# Side-chain replacements in a minibinder against a VapC45 PIN-like domain

The target was the VapC45 PIN-like domain-containing protein from Hyphomicrobiales.

Target sequence: MILIGDEHLSPKIIRAVCEVALRKGWRLDKVTGSDLCSREDEDWIEAFAGAGGNAILSADRAMLRRPTLMKKISDLKLIGIYLPSEWAEARRQYQAAHILYWWPKIEQTIETSAPGSAWIVPKGFNSGELRLYIDKQMPAPTKAAVK

Starting binder sequence: GAEEEERRERRRERRREMLQRFITLLANILAVSEKNRDSPGNPVTEELVEKAFKLFVRFVSRYLDPDDDDADFDEEDEEDLEELEELLEELRER

Computed backbone of the complex, before any changes:
């Protein structure tokens, strides 16, 4: 599995995940400090998918309110993992703790979910699961396939 | 020299292992807490979860600051982690 963290995630957090929690054989890249930096979201996401990327990790809650972008992510068969609002703007050490705690469940979700699905990491520290995000602003994809 | 670089790498490995061990411990504590949630008024379980979370944030904070020579986990940190592990084992055996 090849993952990428968006510009809203500190490179120090991404490095900590790579060093401590990331499963062997998996990659977690970062947009910050890469050749994808300074591109619009549509462009770097498309480039990432074209390079064989499988999933995105984002602290940018505004992505969930952009239906055209969310459709592109889904159409590219990317799995989206999004931080809850409570943690997306948290101080670095708290955001890192939240991500590191949930990281095994994030990996499990990526392994077992349908490509193109979007998931929200729980806000609490509990033994729950990631929550499937349903875009209330767009019709279900199966309705589009029926017409 | 080479000896000092080997000591630094061993410290980094130990730091990674301590944090990995803690992530596993925290998941186990929360699983016990959920098993016991139908037993209201179990303050030991709630106290254990709160203590574990505060300690976890401290460990993560130290890990994120690798440029500080004092960022290594000390004997007190290891003892705190071992205490949590012992408490969890006692709760599981009941």
């Amino acid at each position: 599995m090849i993952l990428i963290g968006d510009e809203h995630l500190s490179p120090k957090i991404i490095r900590a995940v790579c060093e401590v929690a990331l499963r062997k054989g998996w990659r977690l890249d970062k947009v910050t400090g890469s050749d994808l930096c300074s591109r619009e979201d549509e462009d770097w996401i498309e480039a990432f998918a074209g390079a064989g990327g499988n999933a995105i990790l984002s602290a940018d809650r505004a992505m969930l309110r952009r239906p055209t972008l969310m459709k592109k992510i889904s159409d590219l068969k990317l799995i989206g993992i999004y931080l809850p609002s409570e943690w997306a703007e948290a101080r670095r050490q708290y955001q890192a703790a939240h991500i590191l705690y949930w990281w095994p469940k994030i990996e499990q979700t990526i392994e077992t979910s349908a490509p193109g699905s979007a998931w929200i990491v729980p806000k609490g520290f509990n033994s729950g699961e990631l929550r499937l995000y349903i875009d209330k602003q767009m019709p279900a994809p199966t309705k589009a396939a029926v017409k | 020299g080479a000896e000092e670089e080997e000591r630094r790498e061993r410290r980094r490995e130990r730091r990674r292992e301590m944090l990995q061990r803690f992530i596993t411990l925290l998941a186990n504590i929360l699983a016990v807490s959920e098993k016991n949630r139908d037993s209201p008024g179990n303050p030991v379980t709630e106290e254990l979860v709160e203590k574990a979370f505060k300690l976890f944030v401290r460990f993560v904070s130290r890990y994120l600051d690798p440029d500080d020579d004092d960022a290594d986990f000390d004997e007190e940190d290891e003892e705190d982690l071992e205490e949590l592990e012992e408490l969890l084992e006692e709760l599981r055996e009941r």

All structures and effects on binding were computational judgements drawn from a predicted interface, and none was measured.

## 1. Q20→H and I23→M

Both replacements lay in the binder's first helix, where Q20 rested against target V20 and hydrogen-bonded to its backbone, and I23 grazed target V20 and L100. Their predicted effect was to weaken binding, and the starting design remained the parent sequence. The candidate could not be placed reliably on the target. Loss of the glutamine's hydrogen bond may have contributed, although neither replacement was tested alone.

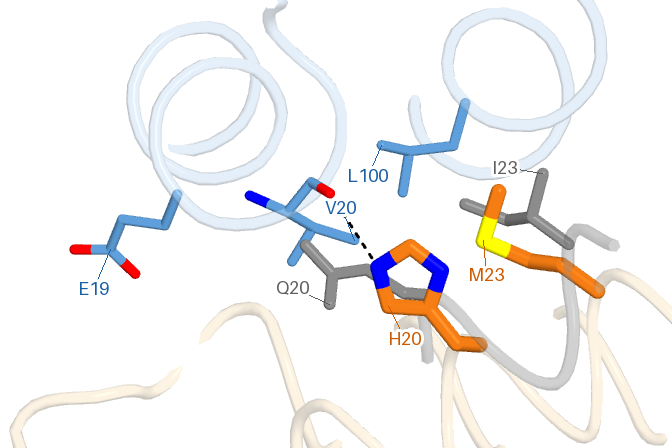
Q20→H and I23→M near target E19, V20 and L100, with old side chains in gray, new ones in orange and target residues in blue. Dashes in these pictures mark polar contacts in a single prediction; the text follows the consensus of the predictions, so the two can differ.

## 2. E34→S and S61→Y

Binder E34, in the first helix, touched target S127 and hydrogen-bonded to its side chain and backbone, while S61, in the second helix, met target Q93. With both replacements installed, the candidate was predicted to be an inferior binder and was dropped. Its binding mode was uncertain. Serine may have been too short to reach S127, or tyrosine too bulky beside Q93.

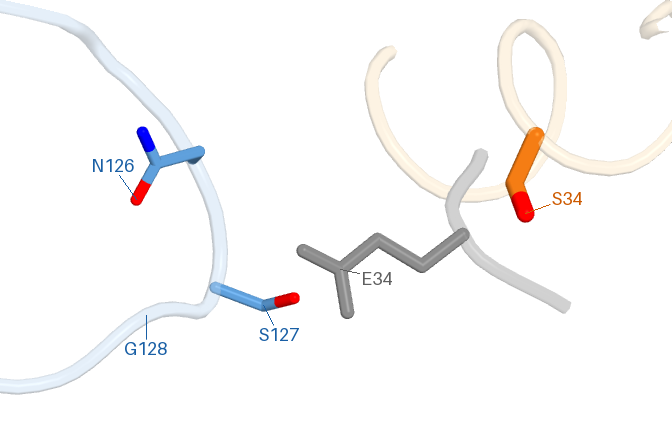
E34→S beside target N126, S127 and G128.

## 3. R16→T

R16, in the binder's first helix, lay against target E19. Its replacement had an essentially neutral influence on computed binding, and the parent sequence was kept. Threonine touched target V20 instead, suggesting an exchange of comparable contacts.

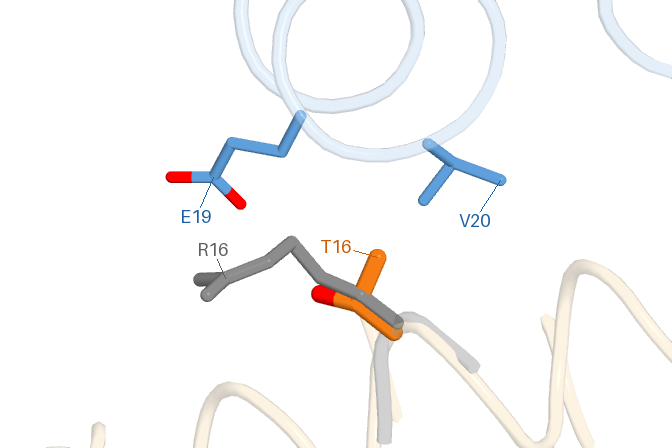
R16→T beside target E19 and V20.

## 4. V60→I

V60, in the binder's second helix, nestled against target A96, A97 and L100. With V60→I introduced, predicted affinity fell, and valine was retained. No dependable complex emerged, but the result suggested that this closely fitted spot on the target helix had little room for an extra carbon.

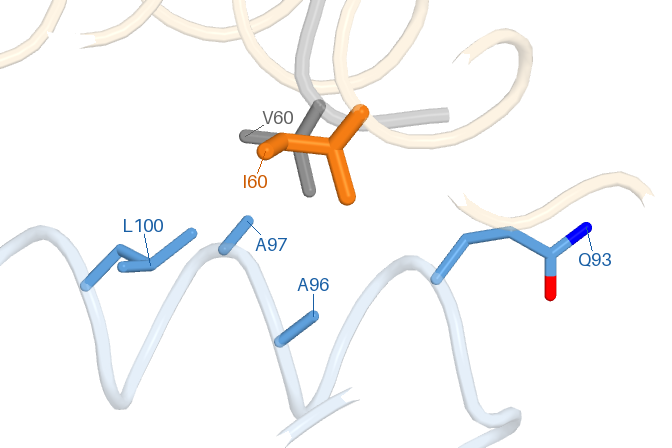
V60→I among target Q93, A96, A97 and L100.

## 5. R16→L and Y63→D

Binder R16 contacted target E19, while Y63, in the second helix, covered target A16 and V20 and hydrogen-bonded to E19. Once these replacements were made, the candidate was expected to grip the target far more loosely than the parent sequence, and it was discarded. Its contacts could not be assigned. Aspartate plausibly stripped cover from a nonpolar patch and put negative charge near E19, although a contribution from R16→L was not excluded.

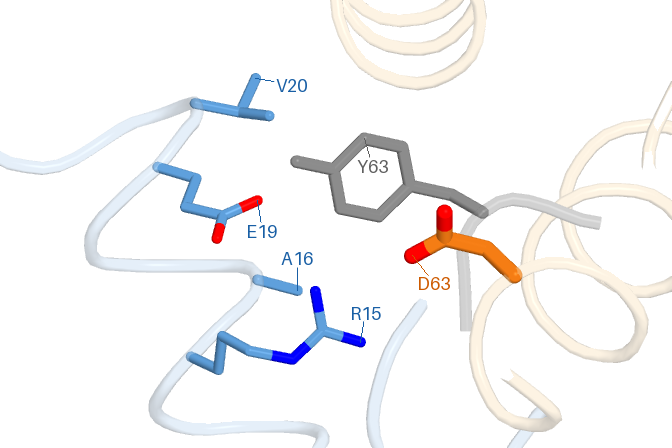
Y63→D near target R15, A16, E19 and V20.

## 6. R16→E and Q20→R

Binder R16 leaned on target E19, and binder Q20 engaged target V20 through packing and a backbone hydrogen bond. The pair was computed to be an affinity-reducing change and was not retained. No trustworthy arrangement was obtained. Repulsion between the new glutamate and target E19 was one possible cause.

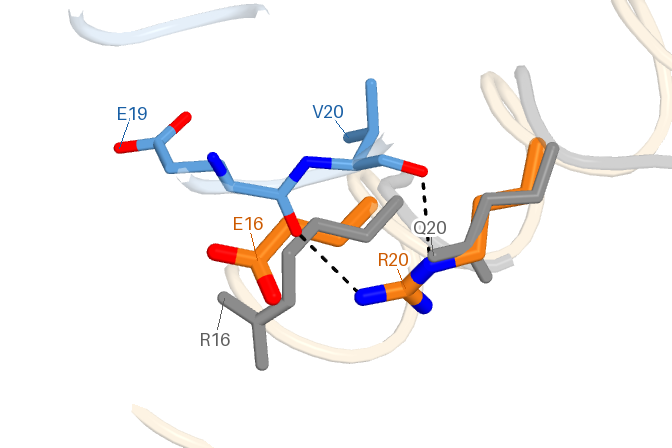
R16→E and Q20→R beside target E19 and V20.

## 7. F56→E and S61→H

In the binder's second helix, F56 sat against target A97 and S61 against target Q93. The replacements were predicted to weaken binding greatly, so the parent sequence stood. The candidate's position on the target was unresolved. Exchanging an aromatic ring for a carboxylate at a nonpolar contact seemed the likelier cause, since burying charge is costly, but the histidine's share was unknown.

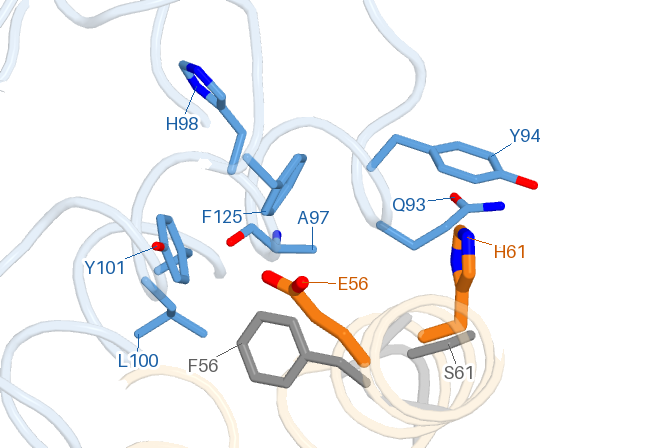
F56→E and S61→H, superimposed on the earlier design's pose, with target residues including Q93, A97, L100 and Y101.

## 8. V60→R

Binder V60 occupied the nonpolar surface formed by target A96, A97 and L100. With arginine installed, the candidate was modelled as a far inferior binder and was set aside. Although its geometry was unreliable, this result and V60→I together implied a tight site that tolerated added bulk poorly and a long, charged side chain still less.

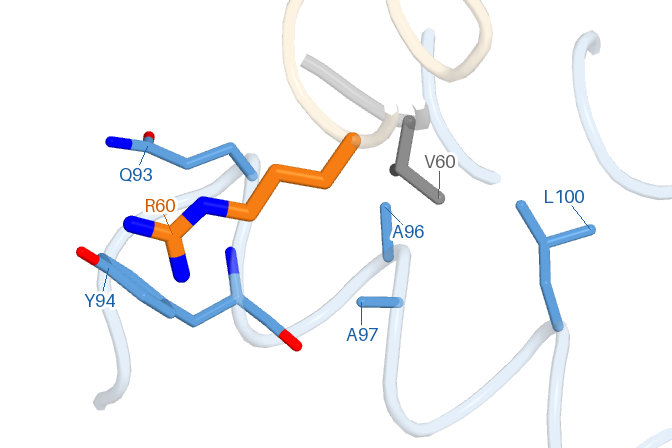
V60→R, superimposed on the earlier design's pose, among target Q93, Y94, A96, A97 and L100.

## 9. A27→Y and Y63→W

Binder A27, in the first helix, only brushed target Y101, while binder Y63 contacted target A16, E19 and V20. These replacements disfavored predicted binding and were not carried forward. No well-defined complex resulted. Both enlarged a side chain, so crowding at either site was conceivable.

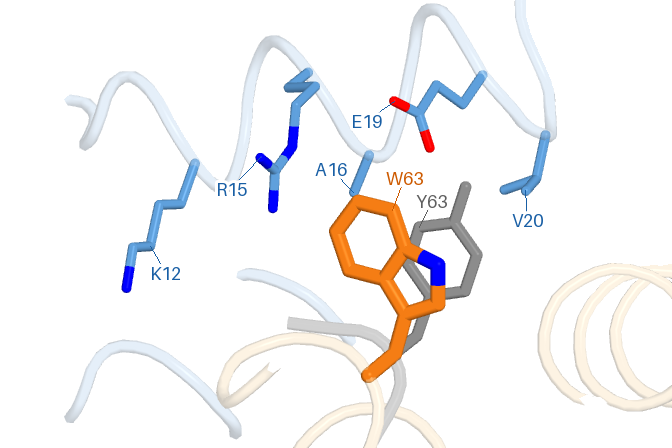
Y63→W near target K12, R15, A16, E19 and V20.

## 10. Y63→F

This replacement removed the hydroxyl from binder Y63, which hydrogen-bonded to target E19 while its ring lay over target A16 and V20. With Y63→F introduced, predicted affinity rose sharply, and the candidate became the parent sequence.

Phenylalanine kept the ring contacts and made a backbone hydrogen bond to target R15. The binder's own R15 gained a salt bridge with target E19 and contact with V20, and binder R16 traded its E19 contact for a main-chain hydrogen bond with V20. Packing was lost between binder Q20 and target V20, and between binder L30 and target Y101. The site apparently preferred a nonpolar ring, and removing the hydroxyl may have freed E19 for a charged partner.

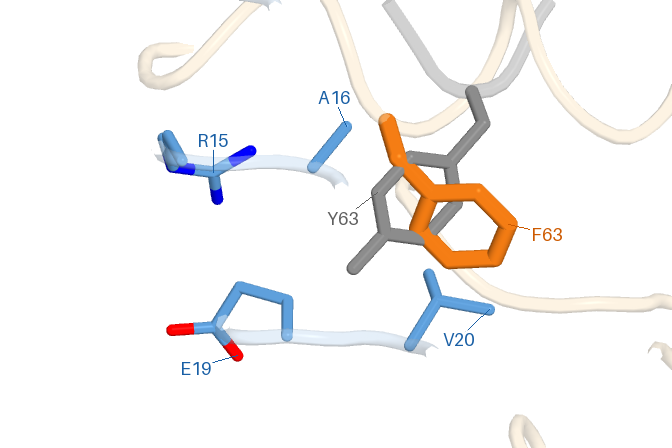
Y63→F near target R15, A16, E19 and V20.

## 11. R16→V and L26→F

In the new parent sequence, binder R16 touched target A21 and hydrogen-bonded to the backbone at V20 and L22. Binder L26, also in the first helix, met target Y101. Once both replacements were made, the candidate was expected to grip the target more tightly than the parent sequence, which it succeeded.

The binder shifted, with V16 against target E19 and V20, and F26 reaching both target Y101 and F125. Binder Q20 regained its packing and hydrogen bond with target V20. Meanwhile, binder R15 lost target E19 and V20, binder L19 left target A21, and binder R12 approached the like-charged target R15. Broader aromatic packing may have outweighed these costs, but neither replacement could be credited alone.

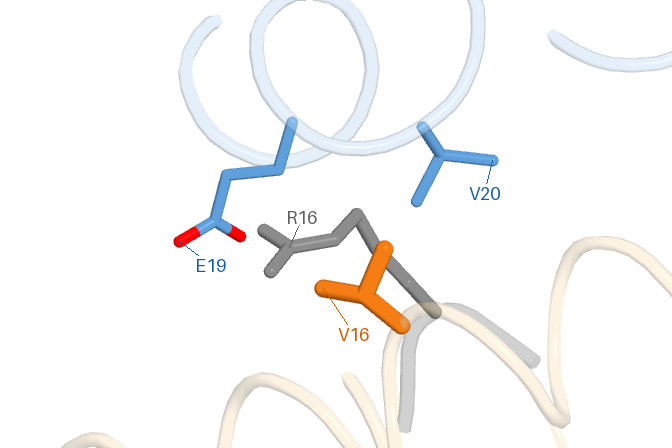
R16→V beside target E19 and V20, with the old binder superimposed on the new pose.

## 12. L30→V and P66→M

Binder L30, in the first helix, lay against target Y101 and F125, whereas the loop residue P66 had no persistent target contact. The pair was computed to be an affinity-enhancing change and entered the parent sequence.

V30 kept the leucine's partners and added target N126, while M66 only skimmed target R15. Binder F53 gained contact with target W87, and binder L64 gained contact with target A96 and a backbone hydrogen bond to target R15. Binder R12 lost both its proximity to target R15 and its salt bridge with E19. The smaller valine or the loss of proline's backbone constraint may have let the helices settle more closely.

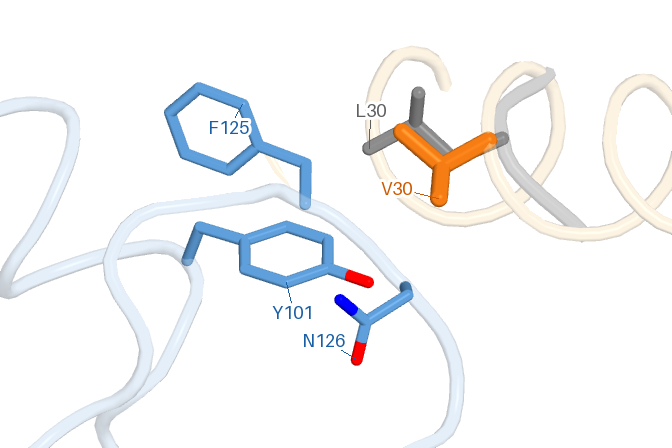
L30→V near target Y101, F125 and N126.

## 13. A2→E

A2, at the start of the binder's first helix, made no lasting contact with the target. Its replacement was predicted to leave binding much as it was, and it was not adopted. Glutamate likewise found no partner, probably because it lay too far from the interface.

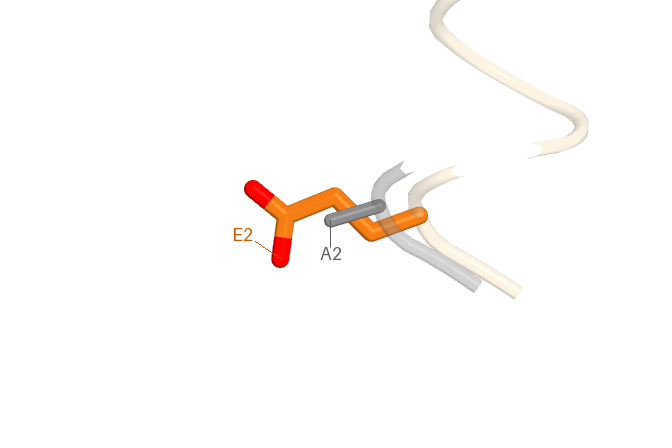
A2→E, with no target residue near enough to be drawn.

## 14. S61→E and D65→N

In the binder's second helix, S61 touched target Q93, and D65 formed salt bridges with target K12 and R92. With both replacements installed, the candidate was modelled as a roughly equivalent binder, and the parent sequence stayed. E61 still met Q93, while N65 had a hydrogen bond to R92 in place of the salt bridges. The contacts did not explain why that loss carried no evident cost.

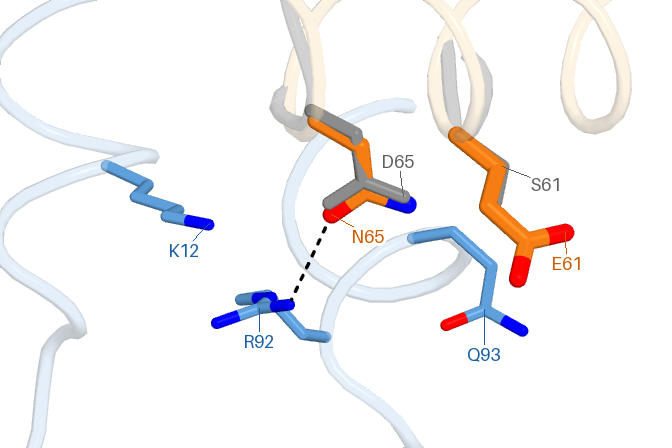
S61→E and D65→N near target K12, R92 and Q93.

## 15. Q20→R and D69→E

Binder Q20 rested on target V20 and hydrogen-bonded to its backbone, while the loop residue D69 had no regular target partner. The replacements had a broadly neutral influence on predicted binding and were not kept. Arginine preserved the glutamine's interactions and added a hydrogen bond to the backbone of target E19, but binder L64 lost contact with target A96. This tolerance hinted that R16→E had been the liability in candidate 6, although the parent sequences differed.

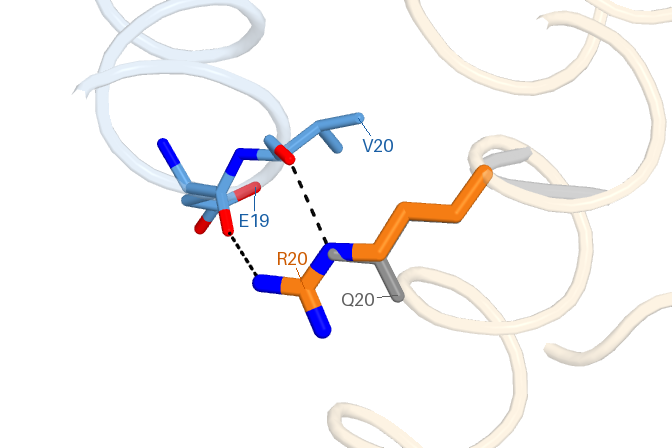
Q20→R beside target E19 and V20.

## Best design and preferences of the target

Candidate 12 was the best overall. It carried R16→V, L26→F, L30→V, Y63→F and P66→M, and was predicted to bind far better than the starting design, through a confidently modelled interface.

Final binder sequence: GAEEEERRERRRERRVEMLQRFITLFANIVAVSEKNRDSPGNPVTEELVEKAFKLFVRFVSRFLDMDDDDADFDEEDEEDLEELEELLEELRER

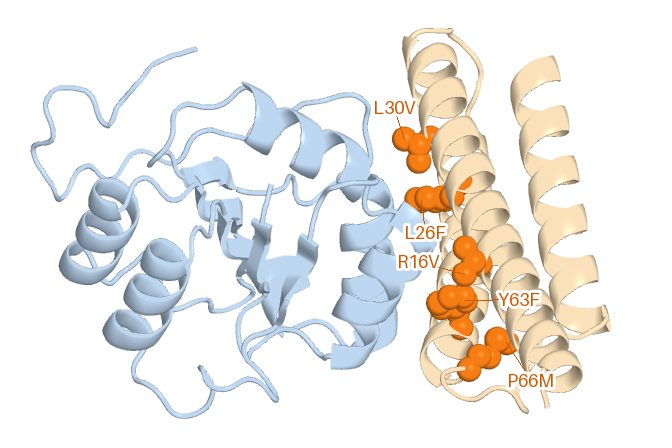
The final complex, with the target in pale blue, the binder in pale orange and side chains that differ from the start as orange spheres.

The predictions favored a closely fitted, nonpolar face across both binder helices. The clearest preferences were for phenylalanine at binder position 63, over target A16 and V20, and compact valine at 60, against target Q93, A96 and A97. Binder F26, V30 and F53 met the target's aromatic patch of W87, Y94, Y101 and F125, binder F56 covered target A97, and binder V16 and L19 met target V20. Support for V16, F26 and V30 came only from paired replacements.

Around this core, the favored designs kept a hydrogen-bond donor at binder position 20 for the target V20 backbone, and glutamate at 34 for target S127. Binder D65 paired with target K12 and R92, and D67 with K12, although the charge at 65 appeared dispensable alongside S61→E.

The predictions argued most directly against added bulk or positive charge at binder position 60. On the weaker evidence of paired replacements, they also disfavored acidic residues at 16, 56 and 63, and the combination of larger side chains at 27 and 63.